The target is the bacterial ribonuclease VapC.

Target sequence: MLRFLLDTNICIYLMKEQPEPVIRRFSACKPGEVGVSSITWAELCCGLEVHNSPPELTALSNSLVINDFDVQAAAFFGNLSRQFPARKNSLNRMIAAHAISLGITLVTNNVADFALYADAGLVVENWTTSA

Starting binder sequence: MIKLYEILLDFMERYFDLMIEAAEEVDDEAVKELKKLQEEYLERKKEVIEEAKKLSREELLRKALKVYKEYQSKIAAVVAKHPKFREFLKEKYQ

The two are predicted to dock like this:
């Protein structure tokens, strides 16, 4: 059962194998418990060369559930946008809406960037601190 | 400390446990076959870990990925051969 949705920075930490608390926390999860939004996956793909996928990214694709940013996530994004109309970072709002729509925890090292969305039901964890 | 290749290999091991648990509900023959594959996999995992001293980070991760995909395919073949198990998995993951 899916429990955690990772942001882009956490995925990069996994691929770099640091900091250790992120790696340790991820290693303690069961297959199927950790995923990403397809929005986050698209962002990771922006850094790729067309001809090769680095083995770290391939390992992530085999270790994570990649969740389509579907109609339901889009509806939550609309509601969140109306509730917080002054917020500028729509990419963060999309992944927050996706986590809320799935009923799971967003994992990020930028807790402050997501703090306001707690009022809409977002639960956030920071895996860069000790477990 | 903990490396991505180790996580990948541990996830395959845990995936075997999950698949065996599911097969135990419906198909004793699938259970036997999965347990044999799991024993084979654990030997292959041990070999990869022993090679860690000799391989670069990238080479090791690529080798772990090859092993992961090989056993992912072997598990899929067991599912394809056992209709009761395949049907049960469809119901569980719908």
């Amino acid at each position: 059962m899916l429990r955690f949705l990772l942001d882009t920075n956490i995925c990069i930490y996994l691929m770099k194998e640091q900091p250790e608390p992120v790696i340790r926390r991820f290693s303690a999860c069961k297959p199927g418990e950790v995923g990403v939004s397809s929005i986050t996956w698209a962002e990771l793909c922006c850094g790729l060369e067309v001809h090769n996928s680095p083995p770290e990214l391939t390992a992530l694709s085999n270790s994570l559930v990649i969740n389509d940013f579907d109609v339901q996530a889009a509806a939550f994004f609309g509601n969140l946008s109306r509730q917080f109309p002054a917020r500028k970072n729509s990419l963060n709002r999309m992944i927050a809406a996706h986590a809320i729509s799935l009923g799971i925890t967003l994992v990020t090292n930028n807790v402050a960037d997501f703090a306001l969305y707690a009022d809409a039901g977002l639960v956030v964890e920071n895996w860069t601190t000790s477990a | 400390m903990i490396k991505l290749y180790e996580i990948l290999l541990d996830f395959m091991e845990r995936y075997f446990d999950l698949m065996i648990e599911a097969a135990e509900e419906v198909d004793d023959e699938a259970v036997k076959e999965l347990k044999k594959l799991q024993e084979e996999y654990l030997e292959r995992k041990k070999e990869v870990i022993e090679e860690a001293k000799k391989l670069s980070r990238e080479e090791l991760l690529r080798k772990a990925l090859k092993v992961y995909k090989e056993y992912q395919s072997k598990i899929a073949a067991v599912v394809a051969k056992h209709p009761k198990f395949r049907e049960f998995l469809k119901e569980k993951y719908q």

All structures and outcomes here were predicted by computation, not measured.

Round 1 made two mutations in the binder, M1→S and K69→E. M1, in the N-terminal loop, rested against the target's E20, while K69, on helix 3, only grazed the target's T58 and N62. The variant's predicted binding outperformed the starting design, and it became the incumbent, the design on which further mutations were made. S1 hardly reached E20, and E69 stayed as peripheral as the lysine. These contacts did not explain the gain, and neither mutation could be credited alone.

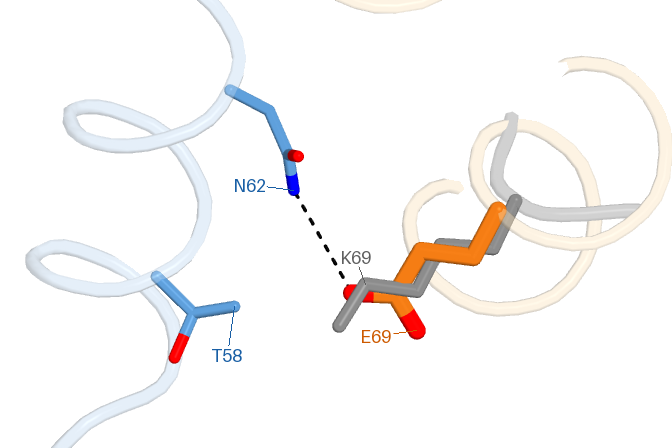
K69→E near target T58 and N62, with the old side chain in gray, the new one in orange and target residues in blue. Here and below, any dashes link polar atoms that lie close in one sampled model; the discussion ignores those that don't recur across predictions.

Round 2 combined R57→K with E69→R. On helix 3, R57 hydrogen-bonded to the backbone of the target's M15 and formed salt bridges with its E17 and E56, while E69 skimmed the surface. The predicted outcome was a binder likely looser than the incumbent, so both mutations were dropped. K57 kept only the E17 bridge, and R69 remained marginal. Lysine probably could not span the partners of arginine's broad guanidinium group, though the charge reversal at 69 may also have mattered.

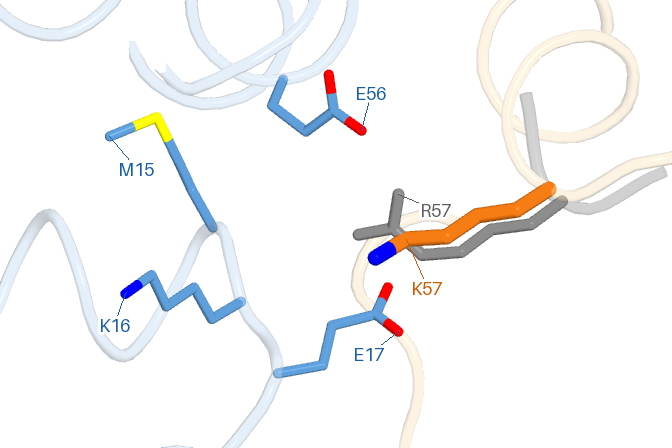
R57→K with target M15, K16, E17 and E56.

Round 3 tried Y68→F on helix 3, where the tyrosine lay against the target's N62 and hydrogen-bonded to its backbone. Per the model, the mutation probably impaired recognition severely, and it was discarded. F68 still touched N62 but had no hydroxyl to make the bond, and the binder's F11 lost contact with the target's F26. That hydroxyl seemed to help seat the binder.

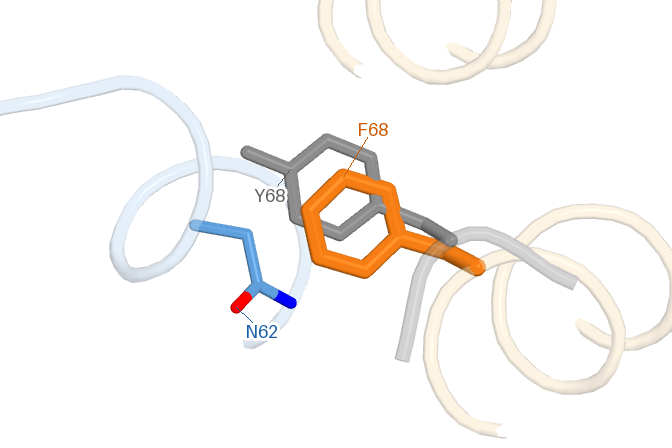
Y68→F beside target N62.

Round 4 introduced L61→E, replacing a helix 3 leucine that sat against the target's P55 and E56. The variant's predicted binding fell far short of the incumbent, which stayed. The binder could no longer be placed reliably, so its new contacts were unknown. A carboxylate here would plausibly sacrifice nonpolar packing and repel E56.

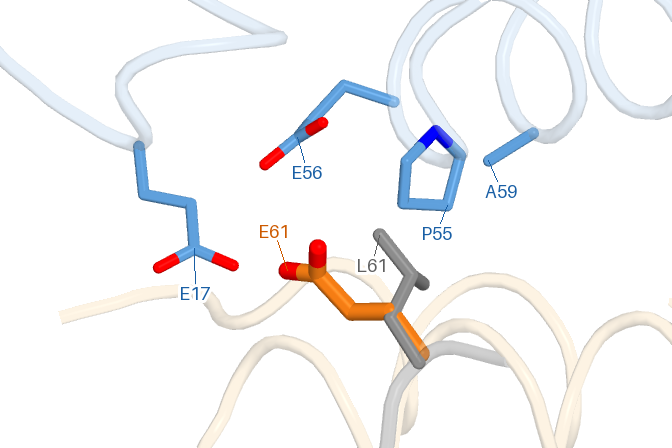
L61→E laid onto the earlier design's pose, with target E17, P55, E56 and A59.

Round 5 tested Y68→R, again replacing the tyrosine bonded to the backbone of the target's N62. The computed result was a likely looser binder, and tyrosine was retained. R68 preserved the packing and backbone bond and added a bond to the N62 side chain, while the binder's F11, E58 and L65 gained contacts. None of this explained the loss, although a flexible arginine may cost more to hold in place than a rigid ring.

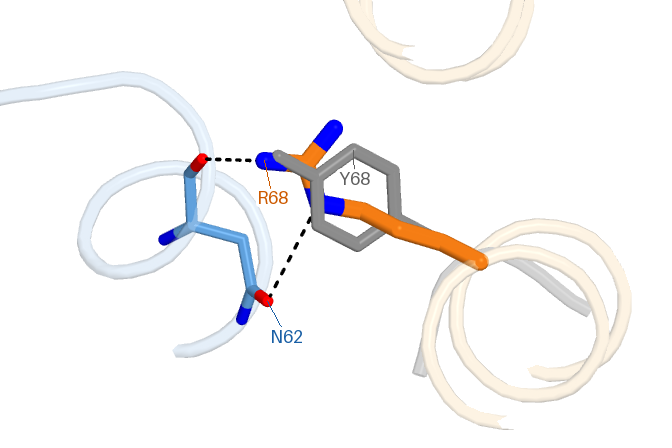
Y68→R beside target N62.

Round 6 made I2→D in the N-terminal loop, where isoleucine nestled against the target's I23 and S27. The model indicated that recognition probably suffered greatly, and the mutation was not kept. D2 gave up that packing and lay near the target's E20, and the binder's K3 lost contact with the target's E17. The likely cause was the exchange of a hydrophobic contact for repulsion between negative charges.

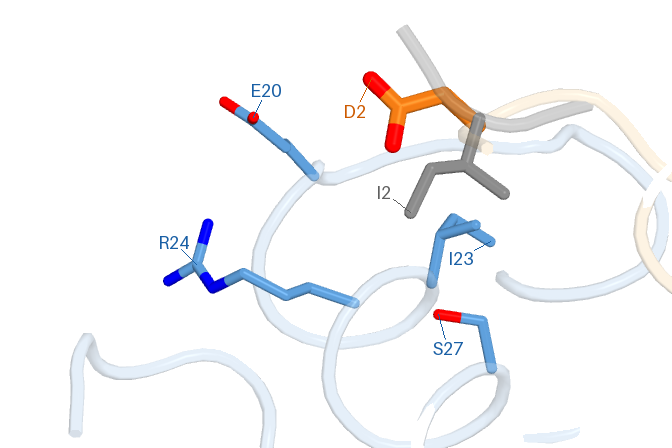
I2→D with target E20, I23, R24 and S27.

Round 7 paired R57→N with Y68→S, altering the arginine that engaged the target's M15, E17 and E56 and the tyrosine that held its N62. In predicted binding, the variant underperformed the incumbent by a wide margin and was set aside. No dependable arrangement of the complex emerged. Both replacements were probably too short to reach the old partners, but their effects could not be separated.

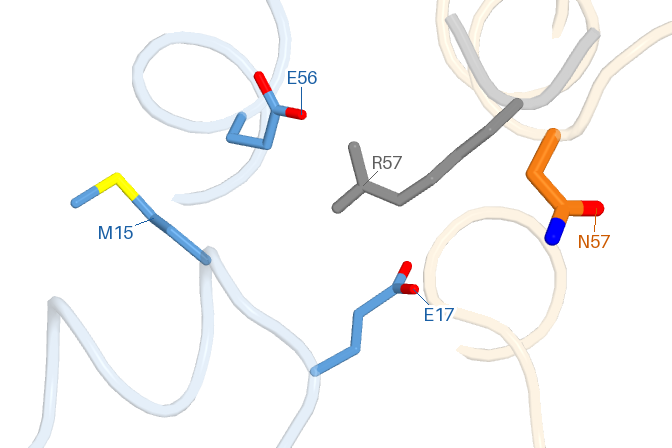
R57→N laid onto the earlier design's pose, with target M15, E17 and E56.

Round 8 brought R14→K to helix 1. The arginine hydrogen-bonded to the backbone of the target's S27 and C29 and leaned on its P31. The prediction was a binder likely tighter than the incumbent, and K14 was carried forward. Lysine made the same contacts, and the binder's L18 now also met P31. Its smaller charged tip may have satisfied the backbone carbonyls while letting the helix settle more comfortably.

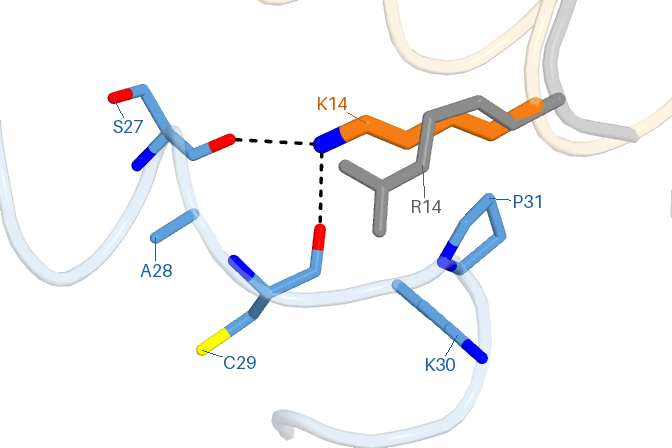
R14→K with target S27, A28, C29, K30 and P31.

Round 9 joined R57→K to L65→M. R57 linked the target's M15, E17 and E56, and L65, further along helix 3, covered its P55, T58 and A59. According to the model, the pair probably weakened recognition, so neither was adopted. M65 covered the same residues as leucine, whereas K57 again held only E17. The binder's E58 and L61 gained contacts, and its L18 left the target's P31. The recurring loss of arginine's partners made K57 the likelier cause, though it was never tested alone.

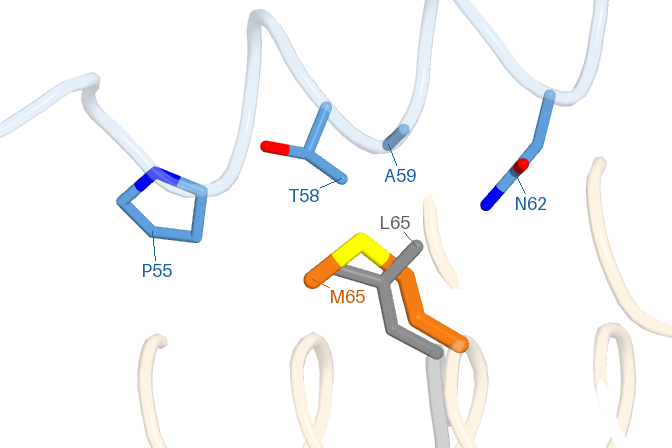
L65→M with target P55, T58, A59 and N62.

Round 10 made the single mutation R57→Y, at the arginine spanning the target's M15 backbone, E17 and E56. The variant's modelled binding underperformed the incumbent, and arginine stayed. Y57 touched and hydrogen-bonded to E17 but engaged neither M15 nor E56. Together with the lysine and asparagine variants, this suggested that the acidic site favored a long, positive side chain able to donate hydrogen bonds in several directions.

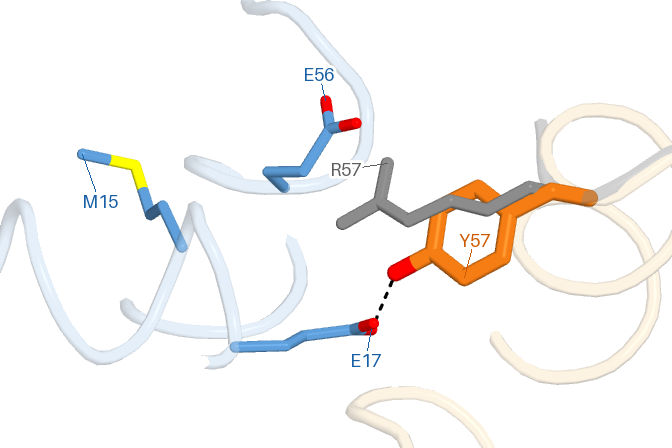
R57→Y with target M15, E17 and E56.

Round 11 tried L8→Y on helix 1, where leucine contacted the target's A59. The computed outcome was a binder likely far looser than the incumbent, and the mutation was rejected. The binder's position became too uncertain for contacts to be read. One plausible explanation was that the space beside A59 could not accommodate an aromatic ring.

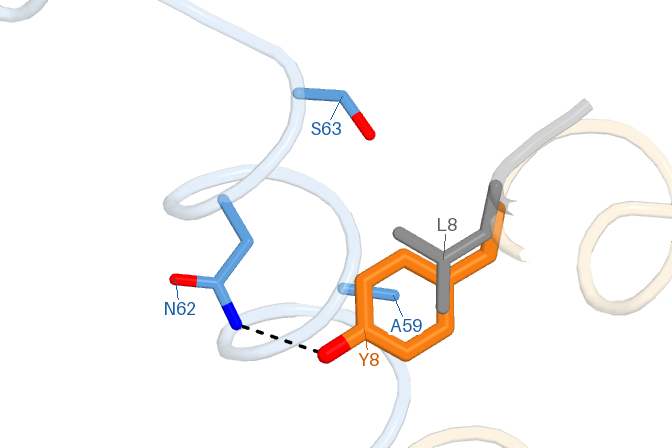
L8→Y laid onto the earlier design's pose, with target A59, N62 and S63.

Round 12 introduced L65→N at the leucine lying over the target's P55, T58 and A59. Per the model, this probably enhanced recognition, and the variant became the incumbent. N65 still packed against T58 and A59, and it hydrogen-bonded to the backbone of P55 and A59 and to the target's N62 side chain. The binder's F11 reached the target's C29 and its E69 settled against N62, although its L18 lost the target's P31. An amide can both donate and accept hydrogen bonds, so asparagine apparently used polar groups that leucine could only cover.

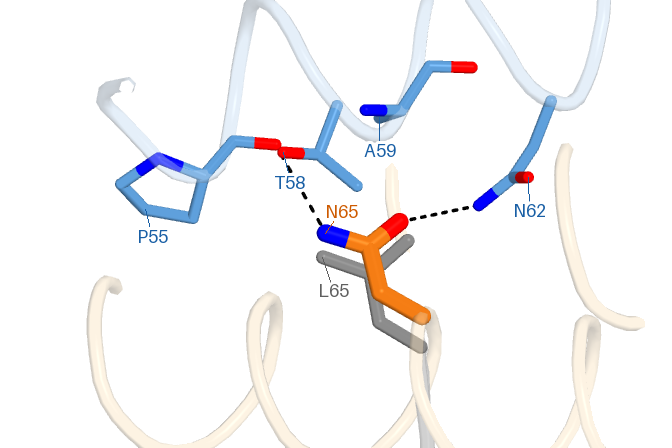
L65→N with target P55, T58, A59 and N62.

Round 13 combined N65→Y and Y68→Q. N65 bonded to the target's P55, A59 and N62, and Y68 to the backbone of that same N62. The variant's predicted binding trailed far behind the incumbent, and both mutations were dropped. Y65 touched the target's T58 and N62 without hydrogen bonding, and Q68 bonded to the N62 side chain instead of its backbone. The binder's L4 also parted from A59, and its E69 from N62. Dismantling this polar network probably caused the drop, with each mutation's share unknown.

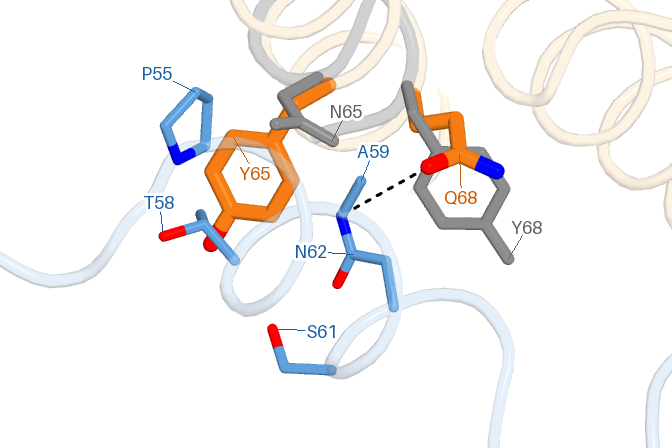
N65→Y and Y68→Q with target P55, T58, A59, S61 and N62.

Round 14 made Y5→H and N65→T. Y5, on helix 1, only brushed the target's E17, while N65 held its P55, A59 and N62. The prediction was a likely looser binder, leaving the incumbent in place. H5 found no stable partner, and T65 scarcely reached the target's T58, A59 and N62. The binder's K3 gained a salt bridge to E17 and its L8 a contact with N62, evidently without compensating. Threonine was probably too short to reproduce the amide's bonds, though H5 may have contributed.

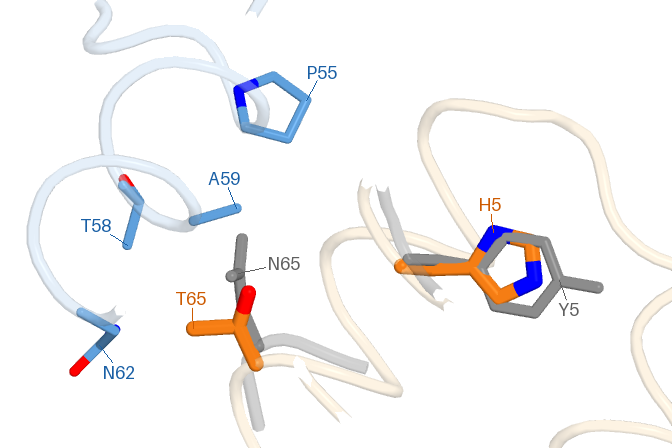
N65→T and Y5→H, with target P55, T58, A59 and N62.

Round 15 tested K3→S in the N-terminal loop, where lysine lay against the target's E17. In the model, this probably left recognition intact, and the incumbent kept K3. S3 made only glancing contact with E17, and the binder's R57 lost its packing against the target's E56 while keeping the salt bridge. The lysine side chain therefore seemed to contribute little.

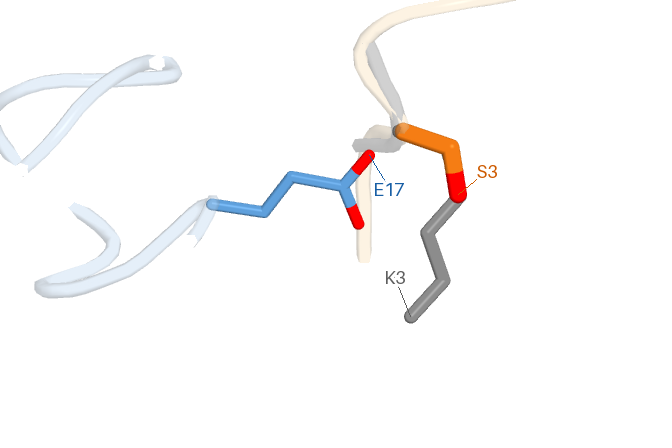
K3→S beside target E17.

Round 16 paired L61→V with E69→Y. L61 rested on the target's P55 and E56, and E69 by now touched and hydrogen-bonded to its N62. The variant's computed binding underperformed the incumbent, so neither mutation was retained. The shorter V61 reached only P55, and Y69 had no lasting contact, although the binder's L8 picked up N62. Either the reduced packing or the missing bond could have been responsible.

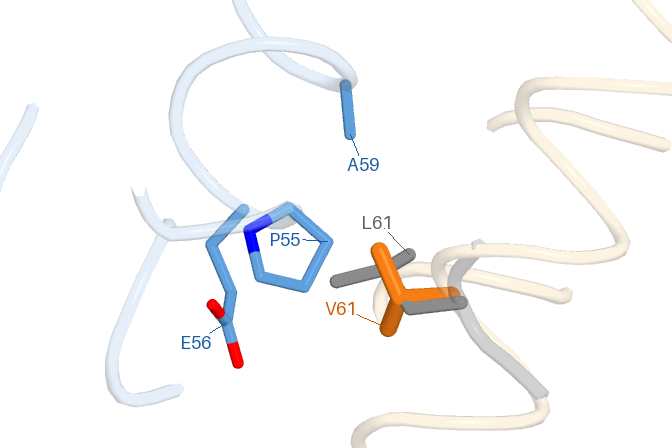
L61→V with target P55, E56 and A59.

Round 17 made E69→Q alone, at the glutamate bonded to the target's N62. The predicted outcome was a binder likely on par with the incumbent, and E69 remained. Q69 preserved both the packing and the hydrogen bond, suggesting that this contact did not need a negative charge.

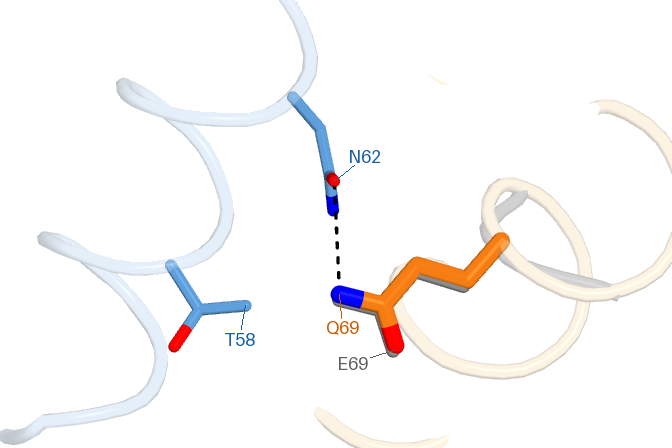
E69→Q with target T58 and N62.

Round 18 tried R62→Y on the binder's helix 3, where arginine leaned against the target's P55. Per the model, recognition was probably unaffected, and the incumbent stood. Y62 only skimmed P55, which implied that the original contact had been dispensable.

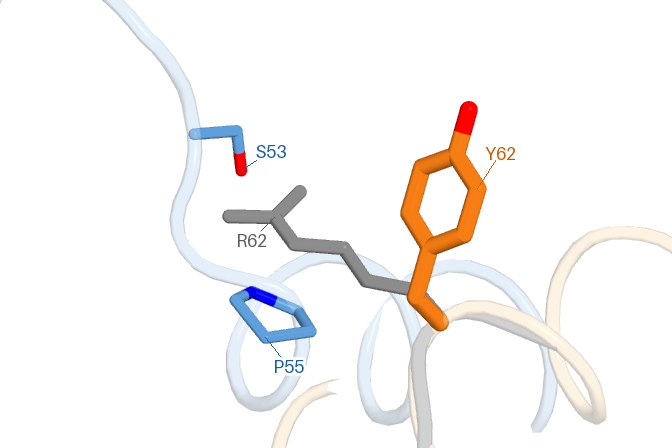
Binder mutation R62→Y with target S53 and P55.

The best design overall was the incumbent from round 12, carrying M1→S, R14→K, L65→N and K69→E. Its predicted binding was far better than that of the starting design, and its interface was modelled with confidence.

Final binder sequence: SIKLYEILLDFMEKYFDLMIEAAEEVDDEAVKELKKLQEEYLERKKEVIEEAKKLSREELLRKANKVYEEYQSKIAAVVAKHPKFREFLKEKYQ

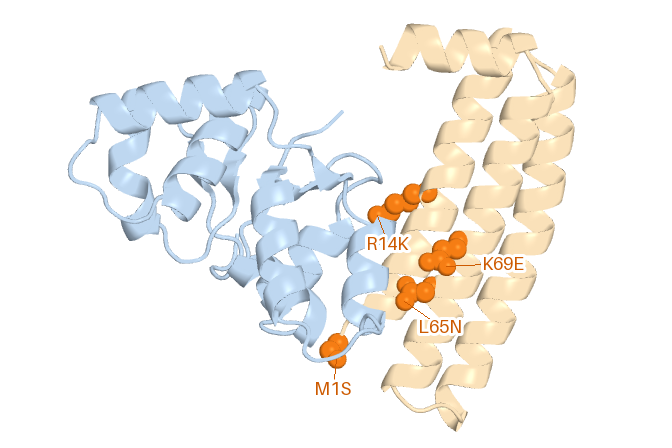
The whole final complex, with the target in pale blue, the binder in pale orange and side chains that differ from the start as orange spheres.

Against this target, the predictions favored well-placed polar side chains on the binder's helix 3, each reaching the target's backbone. Arginine at 57 tied the target's M15 to its acidic E17 and E56. Asparagine at 65 bonded to the target's P55, A59 and N62, and tyrosine at 68 offered both a ring and a hydroxyl to N62. At 69, either glutamate or glutamine could bond to that same target residue. On helix 1, lysine at 14 was preferred to arginine for the backbone of the target's S27 and C29.

Around these bonds, the predictions favored aliphatic packing from the binder's I2, L8 and L61. The binder's L4, I7 and F11 also lined the interface, with L4 bonding through its backbone to the target's E17, but these were never varied. Binder positions 3 and 62 tolerated the substitutions tried. The predictions argued against acidic residues at binder positions 2 and 61, near the target's E20 and E56, against a bulky tyrosine at 8, and against replacements at 57, 65 or 68 that gave up hydrogen bonds to the target's backbone.